# Tuning a nanobody against a Nocardia anti-sigma factor antagonist

The target is an anti-sigma factor antagonist from Nocardia.

Target sequence: MSGERVSPLLRTEQRTEGSAVVVTVAGEVDMNSAPELQSALDRALQGEPTAVVLDMTEVGFLGSAGLSVLLATSQSTATGGLRVVASPAVRRPIEVTALDALLPLFPTVADALAAPEQTTSA

Starting nanobody, numbered sequentially along the chain: QVQLQESGGGLVQAGGSLRLSCAASGYNSSDFLMGWYRQAPGKEREFVAAILAERMLFYADSVKGRFTISRDNAKNTVYLQMNSLKPEDTAVYYCAAIDLLSEDFERYWGQGTQVTVSS

In silico complex, binder last:
């Protein structure tokens, strides 16, 4: 074995919806699992989708490492390129910091997919 | 207990510069989001800039390219360099420290420092 395999605290799945990618995430995002979230987002962005919808409705904990991943990803994409559907555990840190200005939250995946994007006006 | 003390505000002409400082005590800054927020008369407090996880820097669109946030961990101090100031930057600027490891995301605010940009 090339090294010990750390069981992920996080489960991710991805699917394409038109020109967008939906990344579904479940579990906890802490210092140990944040790299897995980063990898999933990096993969989703490789195809240069019009948006990545990050479905975090099944995330029970978001620590500072996870918040850092979300903010970095949002800053590296065009405005509206990262859209987050948050559980209470995800929504609370973003709202109390007022960083929802940088990280728009949507009530549902359907709402996030329906939102206008800068590419829709080309 | 976390305490924050802002300094460096004042009156400046449009196009000028100011540097705000926020001296912090009572916490280890590496686990906190440190940021600057501002509140103009009659408006809600709004995000200006933040530093997270040592070197992750974030800016509101209205200040990108003009403002720079930085941190000196040895002095436990956060700075906001404000260049090319405009009358719309006039506000009370607040330093904030937010404990992202606490369940309640405890938030600590400074007293605020006035920045007034005359045209």
């Amino acid at each position: 074995m090339s090294g010990e395999r750390v069981s992920p605290l996080l489960r991710t799945e991805q699917r394409t919806e038109g020109s967008a990618v939906v990344v579904t995430v479940a579990g906890e995002v802490d210092m140990n699992s944040a790299p897995e979230l980063q990898s999933a987002l990096d993969r989703a962005l490789q195809g240069e989708p019009t948006a990545v919808v990050l479905d975090m409705t099944e995330v029970g904990f978001l620590g500072s490492a996870g918040l850092s991943v979300l903010l970095a990803t949002s800053q590296s994409t065009a405005t509206g390129g990262l859209r987050v559907v948050a559980s209470p555990a995800v929504r609370r840190p973003i709202e109390v910091t007022a960083l929802d200005a940088l990280l728009p939250l949507f009530p549902t995946v359907a709402d996030a997919l329906a939102a206008p994007e800068q590419t829709t006006s080309a | 207990q976390v305490q924050l003390q802002e300094s460096g505000g004042g009156l400046v002409q449009a196009g000028g510069s100011l540097r705000l400082s926020c001296a912090a005590s009572g916490y280890n800054s590496s686990d906190f989001l440190m940021g600057w927020y501002r509140q103009a008369p009659g408006k809600e407090r709004e995000f200006v800039a933040a530093i997270l996880a040592e070197r992750m820097l974030f800016y509101a669109d209205s200040v990108k390219g003009r403002f720079t946030i930085s941190r000196d961990n040895a002095k436990n101090t956060v700075y906001l360099q404000m260049n090319s100031l405009k009358p719309e930057d006039t506000a009370v600027y607040y330093c904030a420290a937010i404990d992202l490891l606490s369940e309640d995301f405890e938030r600590y605010w400074g007293q605020g420092t006035q920045v007034t940009v005359s045209s």

All structures and binding outcomes here are computed predictions, not measurements.

## CDR2 and its neighbours

Problem: Binder Ala53, in CDR2, has no steady target contact. True or false: the p.Ala53Pro mutant and the starting design bind about equally?

Solution: False; predicted binding is far better, and this mutant becomes the template for further changes. Pro53 rests against target Ser64, binder Glu54 gains a hydrogen bond to that serine, and binder Leu33 meets target Thr97. Proline may stiffen the loop in a helpful shape.

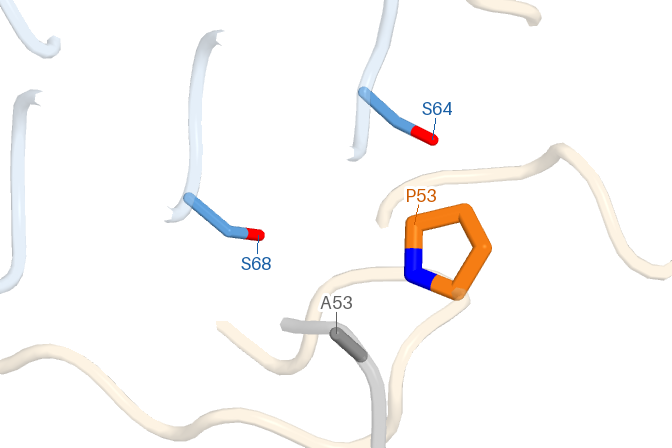
The p.Ala53Pro change, old side chain gray and new orange, with target Ser64 and Ser68 in blue. These views use one predicted model apiece and draw its polar contacts as dashes; the description keeps to bonds found in a majority of the models.

Problem: Binder Leu52 lies against target Leu67 and Ser68, Glu54 hydrogen-bonds to target Ser64, Ala65 and Ser68, and Asp104 in CDR3 grazes target Arg92. Do p.Leu52Asp, p.Glu54Asp and p.Asp104Tyr give a firmer hold?

Solution: No, a far weaker one is predicted, with no reliable placement on the target. Burying a charge at position 52 is one plausible cause.

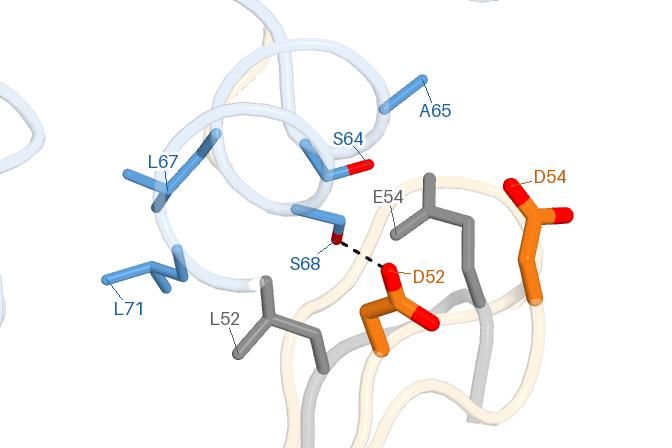
Changes p.Leu52Asp and p.Glu54Asp beside target Ser64, Leu67 and Ser68.

Problem: Binder Phe58 covers target Leu71, Ala72 and Leu102, while Phe105 covers target Arg92, Pro93 and Val96. Would p.Leu52Asn, p.Phe58Val and p.Phe105Trp make binding worse or better?

Solution: Far worse, in the model. Asn52 hydrogen-bonds to target Ser68 but leaves Leu67, Val58 loses target Ala72, and Trp105 loses target Arg92. The new bond probably cannot repay the lost packing.

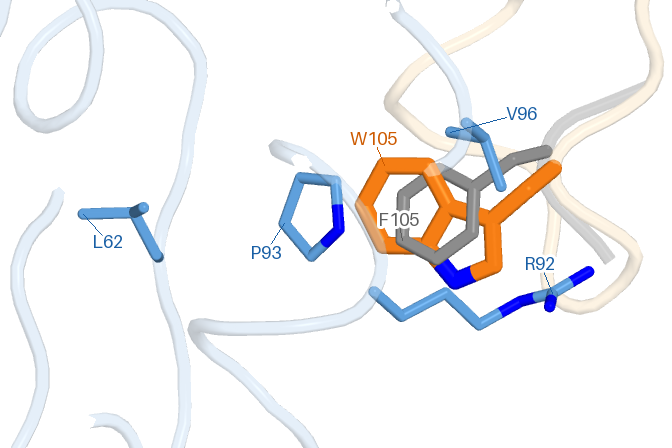
The p.Phe105Trp change near target Arg92, Pro93 and Val96.

Problem: Binder Met56 touches target Ser68, Tyr59 brushes target Gln75 and Leu102, and Arg107 hydrogen-bonds to the target's Val96 backbone. Claim: p.Met56Leu, p.Tyr59Ile and p.Arg107Gly leave binding about equal. True or false?

Solution: False; computed binding is far worse. Leu56 and Ile59 only skim the target, Gly107 has no steady contact, and binder Leu52 and Glu54 lose contacts too. Both loops may be unsettled.

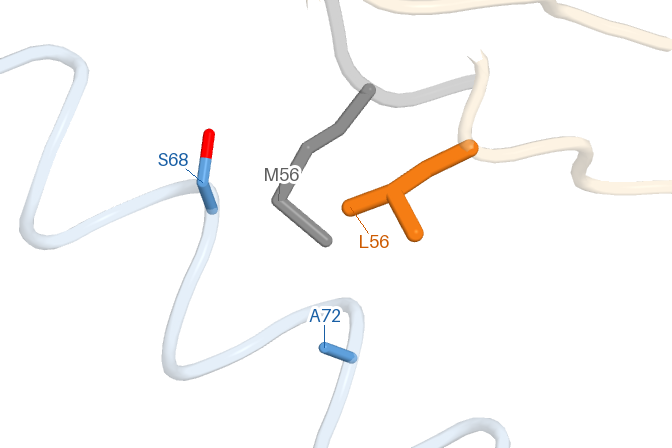
The p.Met56Leu change beside target Ser68 and Ala72.

## The nonpolar face of CDR2 and CDR3

Problem: In CDR3, Ile98 sits against target Val96 and Thr97, and Leu100 against target Ser64. Is the target held more firmly with p.Ile98Asn and p.Leu100Ser?

Solution: No, less firmly, by prediction. Target Thr97 and Ser64 stay in contact, but Val96 slips away from both Asn98 and Phe105 of the binder. Smaller, polar side chains likely support this greasy patch less well.

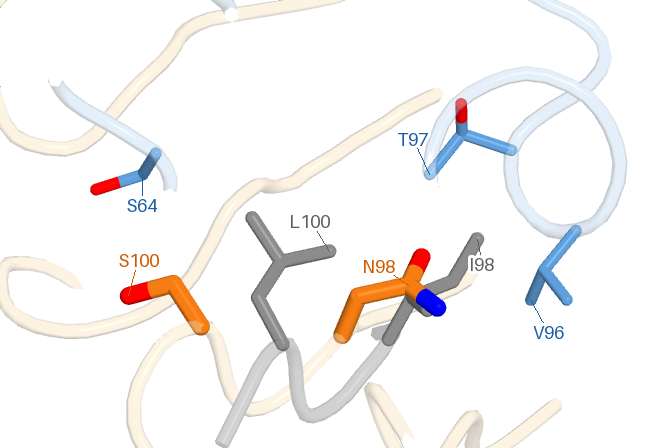
Changes p.Ile98Asn and p.Leu100Ser with target Ser64, Val96 and Thr97.

Problem: Binder Leu52 and Phe58 line the target helix bearing Leu67 and Leu71, while Arg107 holds target Val96. Would p.Leu52Phe, p.Phe58Tyr and p.Arg107Glu help or hurt?

Solution: They hurt predicted binding. Phe52 reaches target Leu67, Leu71 and Leu99, but binder Pro53 and Glu54 lose packing against target Ser64, and Glu107 lacks the backbone bond. The bulkier residues may nudge CDR2 out of place.

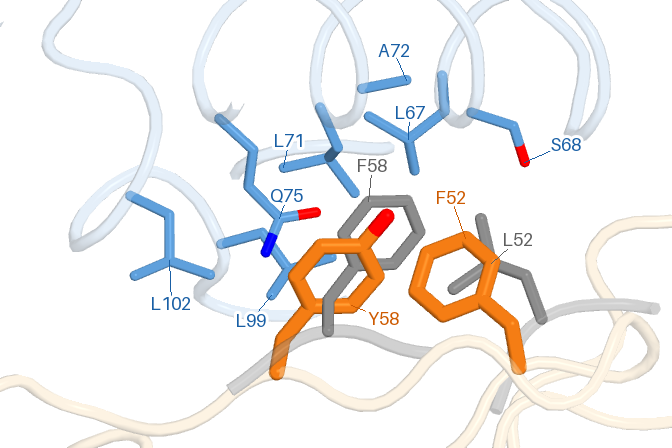
Changes p.Phe58Tyr and p.Leu52Phe among target Leu67, Leu71, Gln75 and Leu99.

Problem: Binder Ile98, Asp104 and Phe105 face the target stretch from Arg92 to Thr97. True or false: a mutant with p.Ile98Gln, p.Asp104Ile and p.Phe105Glu roughly matches the template?

Solution: False; it is modelled to bind far worse and finds no convincing position. Glutamine and glutamate are probably poor partners for the target's nonpolar Pro93 and Val96.

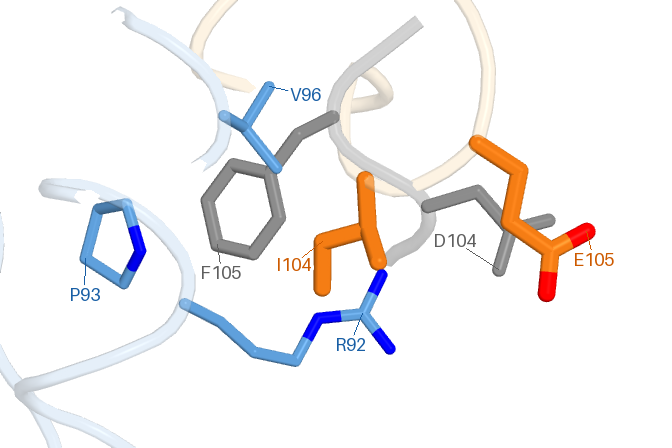
Changes p.Phe105Glu and p.Asp104Ile, overlaid on the template's pose, near target Arg92, Pro93 and Val96.

## The CDR3 tip and the CDR2 flank

Problem: Binder Leu101 and Ser102 make no steady contact, and Glu103 only grazes target Arg92. Do p.Leu101Asp, p.Ser102Thr and p.Glu103Arg tighten the hold?

Solution: Yes, the predicted hold is firmer, and this mutant becomes the template. Arg103 forms a salt bridge with target Glu28, hydrogen-bonds to the target's Gly60 backbone and lies against its Phe61. Asp101 bonds to target Ser64, and Thr102 brushes target Phe61. Reversing the charge at 103 plausibly lets the loop use this acidic and aromatic patch.

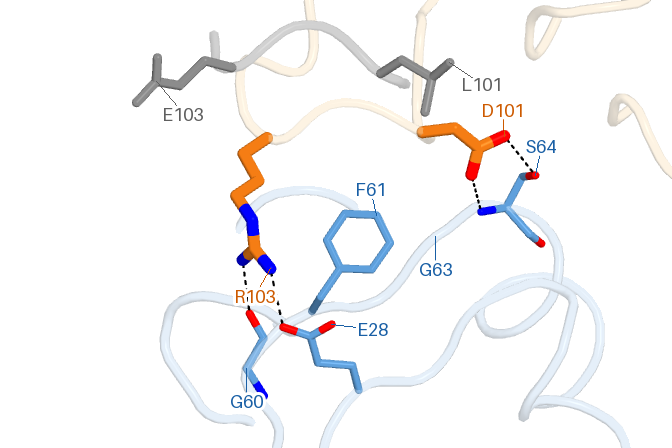
Changes p.Glu103Arg and p.Leu101Asp with target Glu28, Gly60, Phe61 and Ser64.

Problem: Binder Glu54 still bonds to target Ser64, Ala65 and Ser68, and Phe58 now covers target Leu71, Gln75 and Leu102. Would p.Glu54Asp with p.Phe58Tyr be worse or better?

Solution: Neither, by prediction, so the template stays. The shorter Asp54 keeps only the bond to target Ser68, and Tyr58 keeps the same partners. Binder Leu100 gains target Pro93 while Phe105 loses target Val96, so gains and losses may cancel.

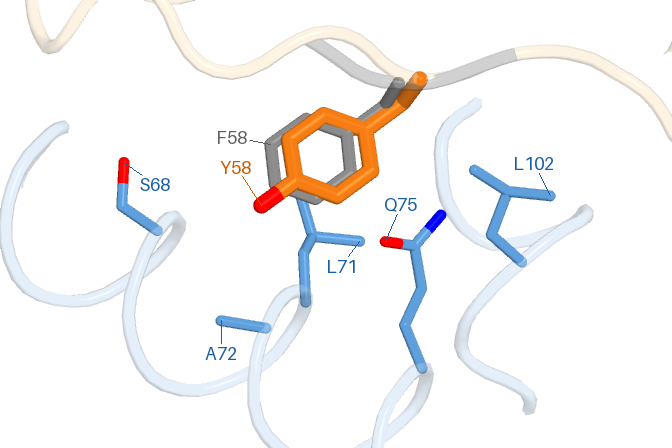
The p.Phe58Tyr change beside target Leu71, Gln75 and Leu102.

Problem: Claim: p.Phe58Tyr alone, adding a hydroxyl to the ring beside target Leu71, leaves binding about equal. True or false?

Solution: False; predicted binding is worse. The ring keeps its partners, but binder Phe47 loses target Leu102 and binder Phe105 loses target Val96. The hydroxyl may shift how the nanobody sits. Comparison with the previous mutant suggests that Asp54 offsets this cost.

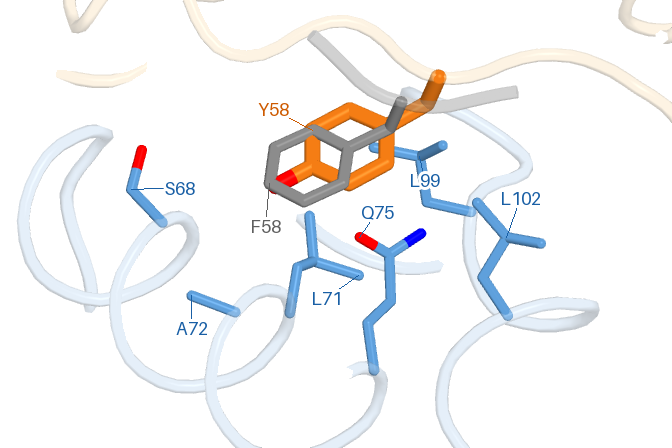
The p.Phe58Tyr change with target Leu71, Gln75, Leu99 and Leu102.

Problem: Binder Phe58 and, faintly, Tyr59 meet target Gln75 and Leu102, while Leu100 spans target Ser64 and Thr97. Do p.Phe58Ile, p.Tyr59Leu and p.Leu100Ser strengthen binding?

Solution: No, they weaken it in the model. Ile58 keeps only target Leu71, and Leu59 has no lasting contact. Ser100 gains a backbone hydrogen bond with target Ser64 but gives up Thr97. Reduced packing is a likely cause.

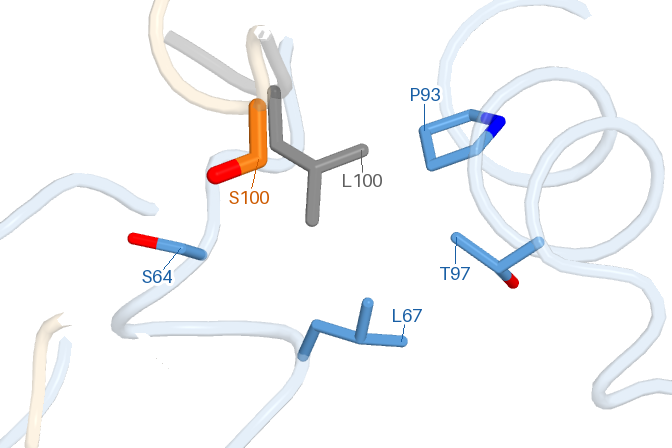
The p.Leu100Ser change near target Ser64 and Thr97.

Problem: Binder Asp101 hydrogen-bonds to the side chain and backbone of target Ser64. Would reverting it with p.Asp101Leu make binding worse or better?

Solution: Neither; computed binding is about the same, and the template keeps Asp101. Leu101 merely skims target Phe61 and Ser64. The lost bonds seem dispensable, perhaps because water serves the serine equally well. That points to binder positions 102 and 103 for the earlier gain.

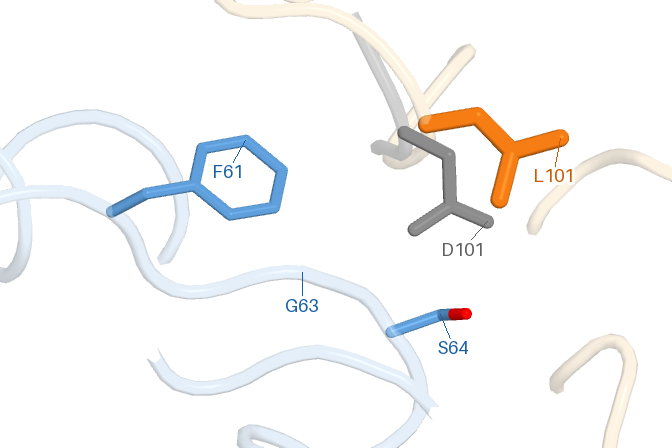
The p.Asp101Leu change beside target Phe61, Gly63 and Ser64.

Problem: Binder Leu33, in CDR1, touches target Thr97, Asp101 bonds to target Ser64, and Arg103 pairs with target Glu28. True or false: p.Leu33Asp, p.Asp101Ser and p.Arg103Leu make little difference?

Solution: False; predicted binding is far worse. Leu103 keeps target Phe61 without the polar links, Ser101 hardly makes contact, and Asp33 trades target Thr97 for a bond to Ser64. The new charge at 33 and the lost salt bridge are both suspects.

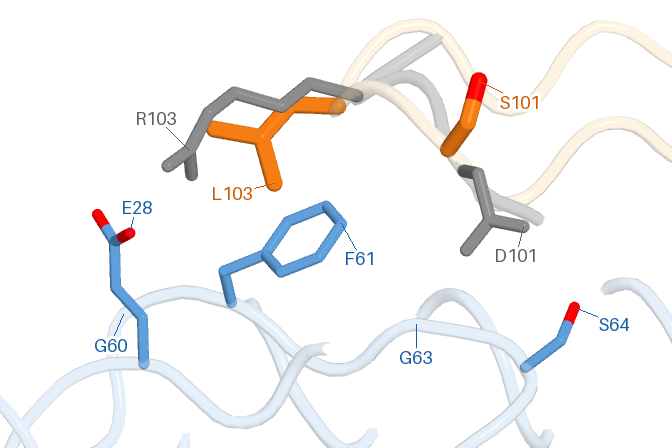
Changes p.Arg103Leu and p.Asp101Ser with target Glu28, Phe61 and Ser64.

## Around target Ser64 and Ser68

Problem: Binder Glu54 bonds to target Ser64, Ala65 and Ser68, whereas binder Leu57 has no steady partner. Do p.Glu54Asp and p.Leu57Thr leave the target more firmly bound?

Solution: Yes, more firmly in the model, and both changes enter the template. Asp54 bonds only to target Ser68, Thr57 makes no steady contact, and binder Leu100 gains target Pro93. These contacts do not clearly explain the gain.

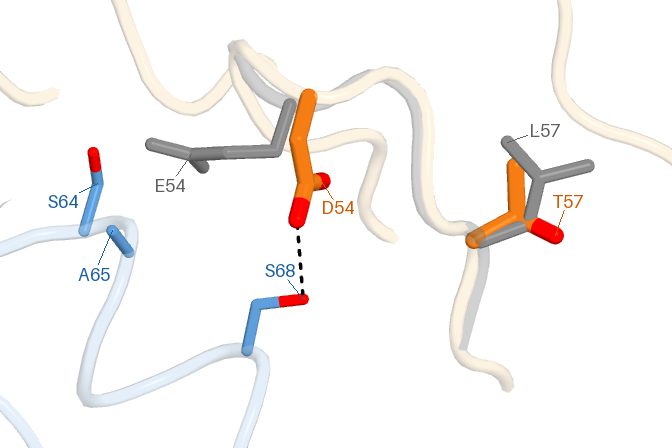
Changes p.Glu54Asp and p.Leu57Thr with target Ser64, Ala65 and Ser68.

Problem: Binder Leu100 now touches target Ser64, Pro93 and Thr97, while Asp101 and Arg103 hold target Ser64 and Glu28. Would p.Leu100Lys, p.Asp101Ser and p.Arg103Lys help or hurt?

Solution: They are predicted to hurt greatly, and no dependable complex emerges. Lysine preserves the charge at 103, so burying a charge at 100 seems the likelier problem, though it is not tested alone.

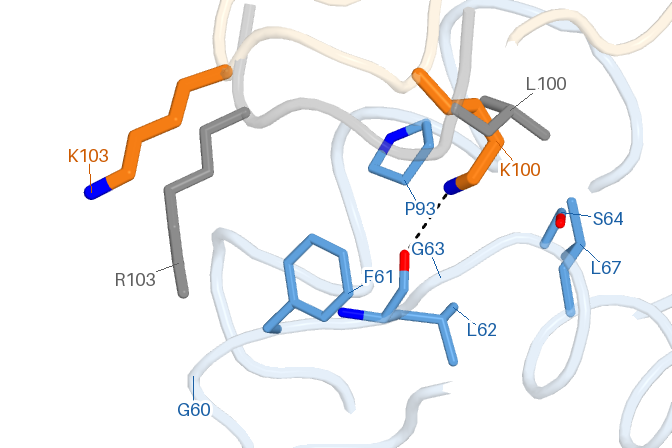
Changes p.Leu100Lys and p.Arg103Lys near target Phe61, Ser64 and Pro93.

Problem: Binder Phe58 covers target Leu71, Ala72 and Gln75, Leu100 reaches target Pro93, and Arg103 engages target Glu28 and Phe61. Claim: p.Phe58Thr, p.Leu100Ile and p.Arg103Phe leave binding about equal. True or false?

Solution: True, by prediction, and the template stays. Thr58 touches target Leu71 and Leu102 and hydrogen-bonds to Gln75. Ile100 reaches target Leu67, and Phe103 rests on target Phe61. Extra packing by binder Leu52 and Met56 may help offset the lost salt bridge.

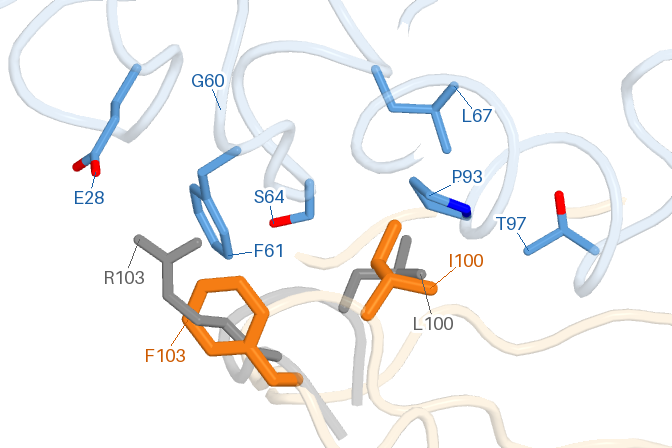
Changes p.Leu100Ile and p.Arg103Phe with target Glu28, Phe61, Leu67 and Pro93.

## Around target Val96 and Thr97

Problem: Binder Leu33 and Ile98 both touch target Thr97, and Leu52 touches target Ser68. Do p.Leu33Ile, p.Leu52Val and p.Ile98Val give a firmer hold?

Solution: No, the computed hold is far weaker. Ile33 shifts to target Ser64, Val52 scarcely reaches target Ser68, and Val98 keeps target Thr97. All three remain nonpolar, so length and shape probably matter too.

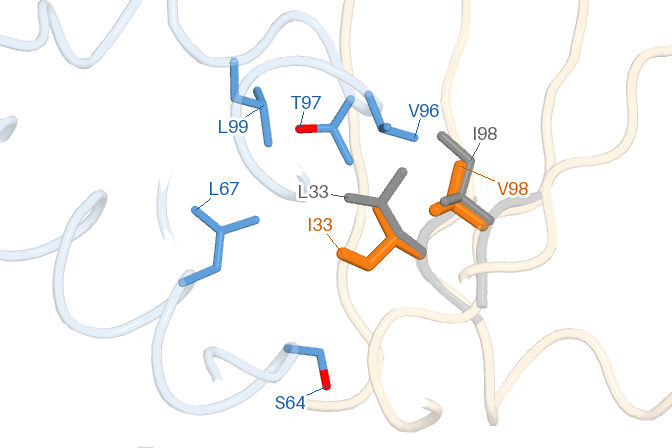
Changes p.Leu33Ile and p.Ile98Val around target Ser64, Val96 and Thr97.

Problem: Binder Arg107 lies against target Val96 and bonds to its backbone. Would p.Arg107Glu make binding worse or better?

Solution: Neither, in the model, so Arg107 stays. Glu107 loses the bond and only grazes target Val96, suggesting that this contact contributes little.

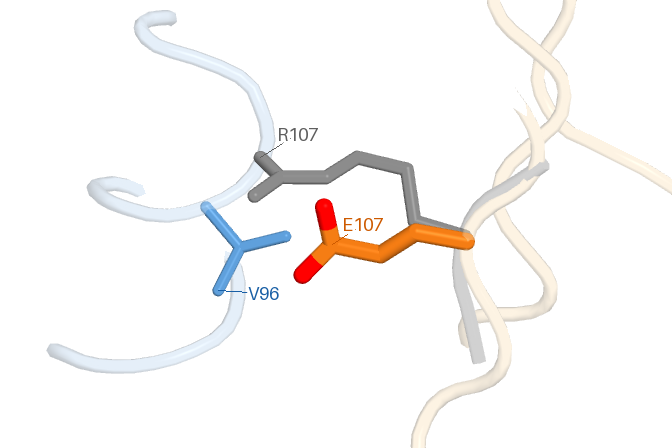
The p.Arg107Glu change beside target Val96.

## The whole interface

The best design carries p.Ala53Pro, p.Glu54Asp, p.Leu57Thr, p.Leu101Asp, p.Ser102Thr and p.Glu103Arg. It is predicted to bind far better than the start, with a confidently modelled interface.

Final sequence: QVQLQESGGGLVQAGGSLRLSCAASGYNSSDFLMGWYRQAPGKEREFVAAILPDRMTFYADSVKGRFTISRDNAKNTVYLQMNSLKPEDTAVYYCAAIDLDTRDFERYWGQGTQVTVSS

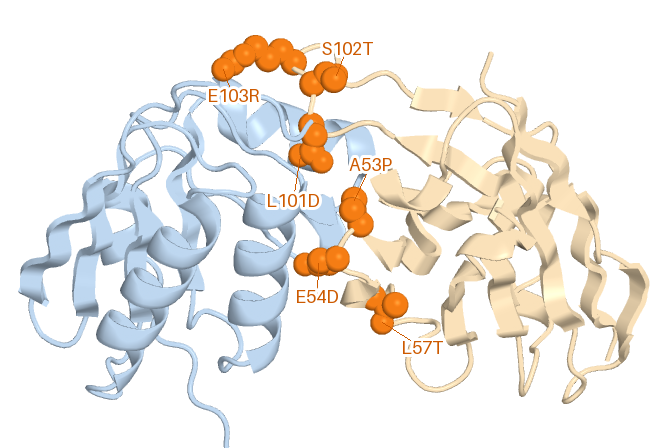
The final complex, target pale blue and binder pale orange, with side chains that differ from the start as orange spheres.

The predictions favor a closely fitted nonpolar core. Binder Leu33, Ile98, Leu100 and Phe105 cover the target around Pro93 and Thr97, while binder Leu52 and Phe58 follow the helix from target Ser68 to Gln75. In the unchanged framework, Tyr37 bonds to the target's Thr97 backbone and Phe47 meets target Leu99 and Leu102.

Around that core, they favor proline at binder position 53, the only gain traced to a single change, and Asp54 together with Thr57. Position 103 appears to suit a large side chain against target Phe61: arginine also reaches target Glu28, though phenylalanine is tolerated alongside other changes. The hydrogen bonds from binder positions 101 and 107 look optional.

The predictions disfavor tyrosine alone at 58, although threonine is tolerated in combination. They also disfavor polar or charged residues at 33, 52, 98, 100 and 105, and resizing Leu52 or Ile98. Those last warnings come from grouped changes, so they apply more securely to the core as a whole than to any one position.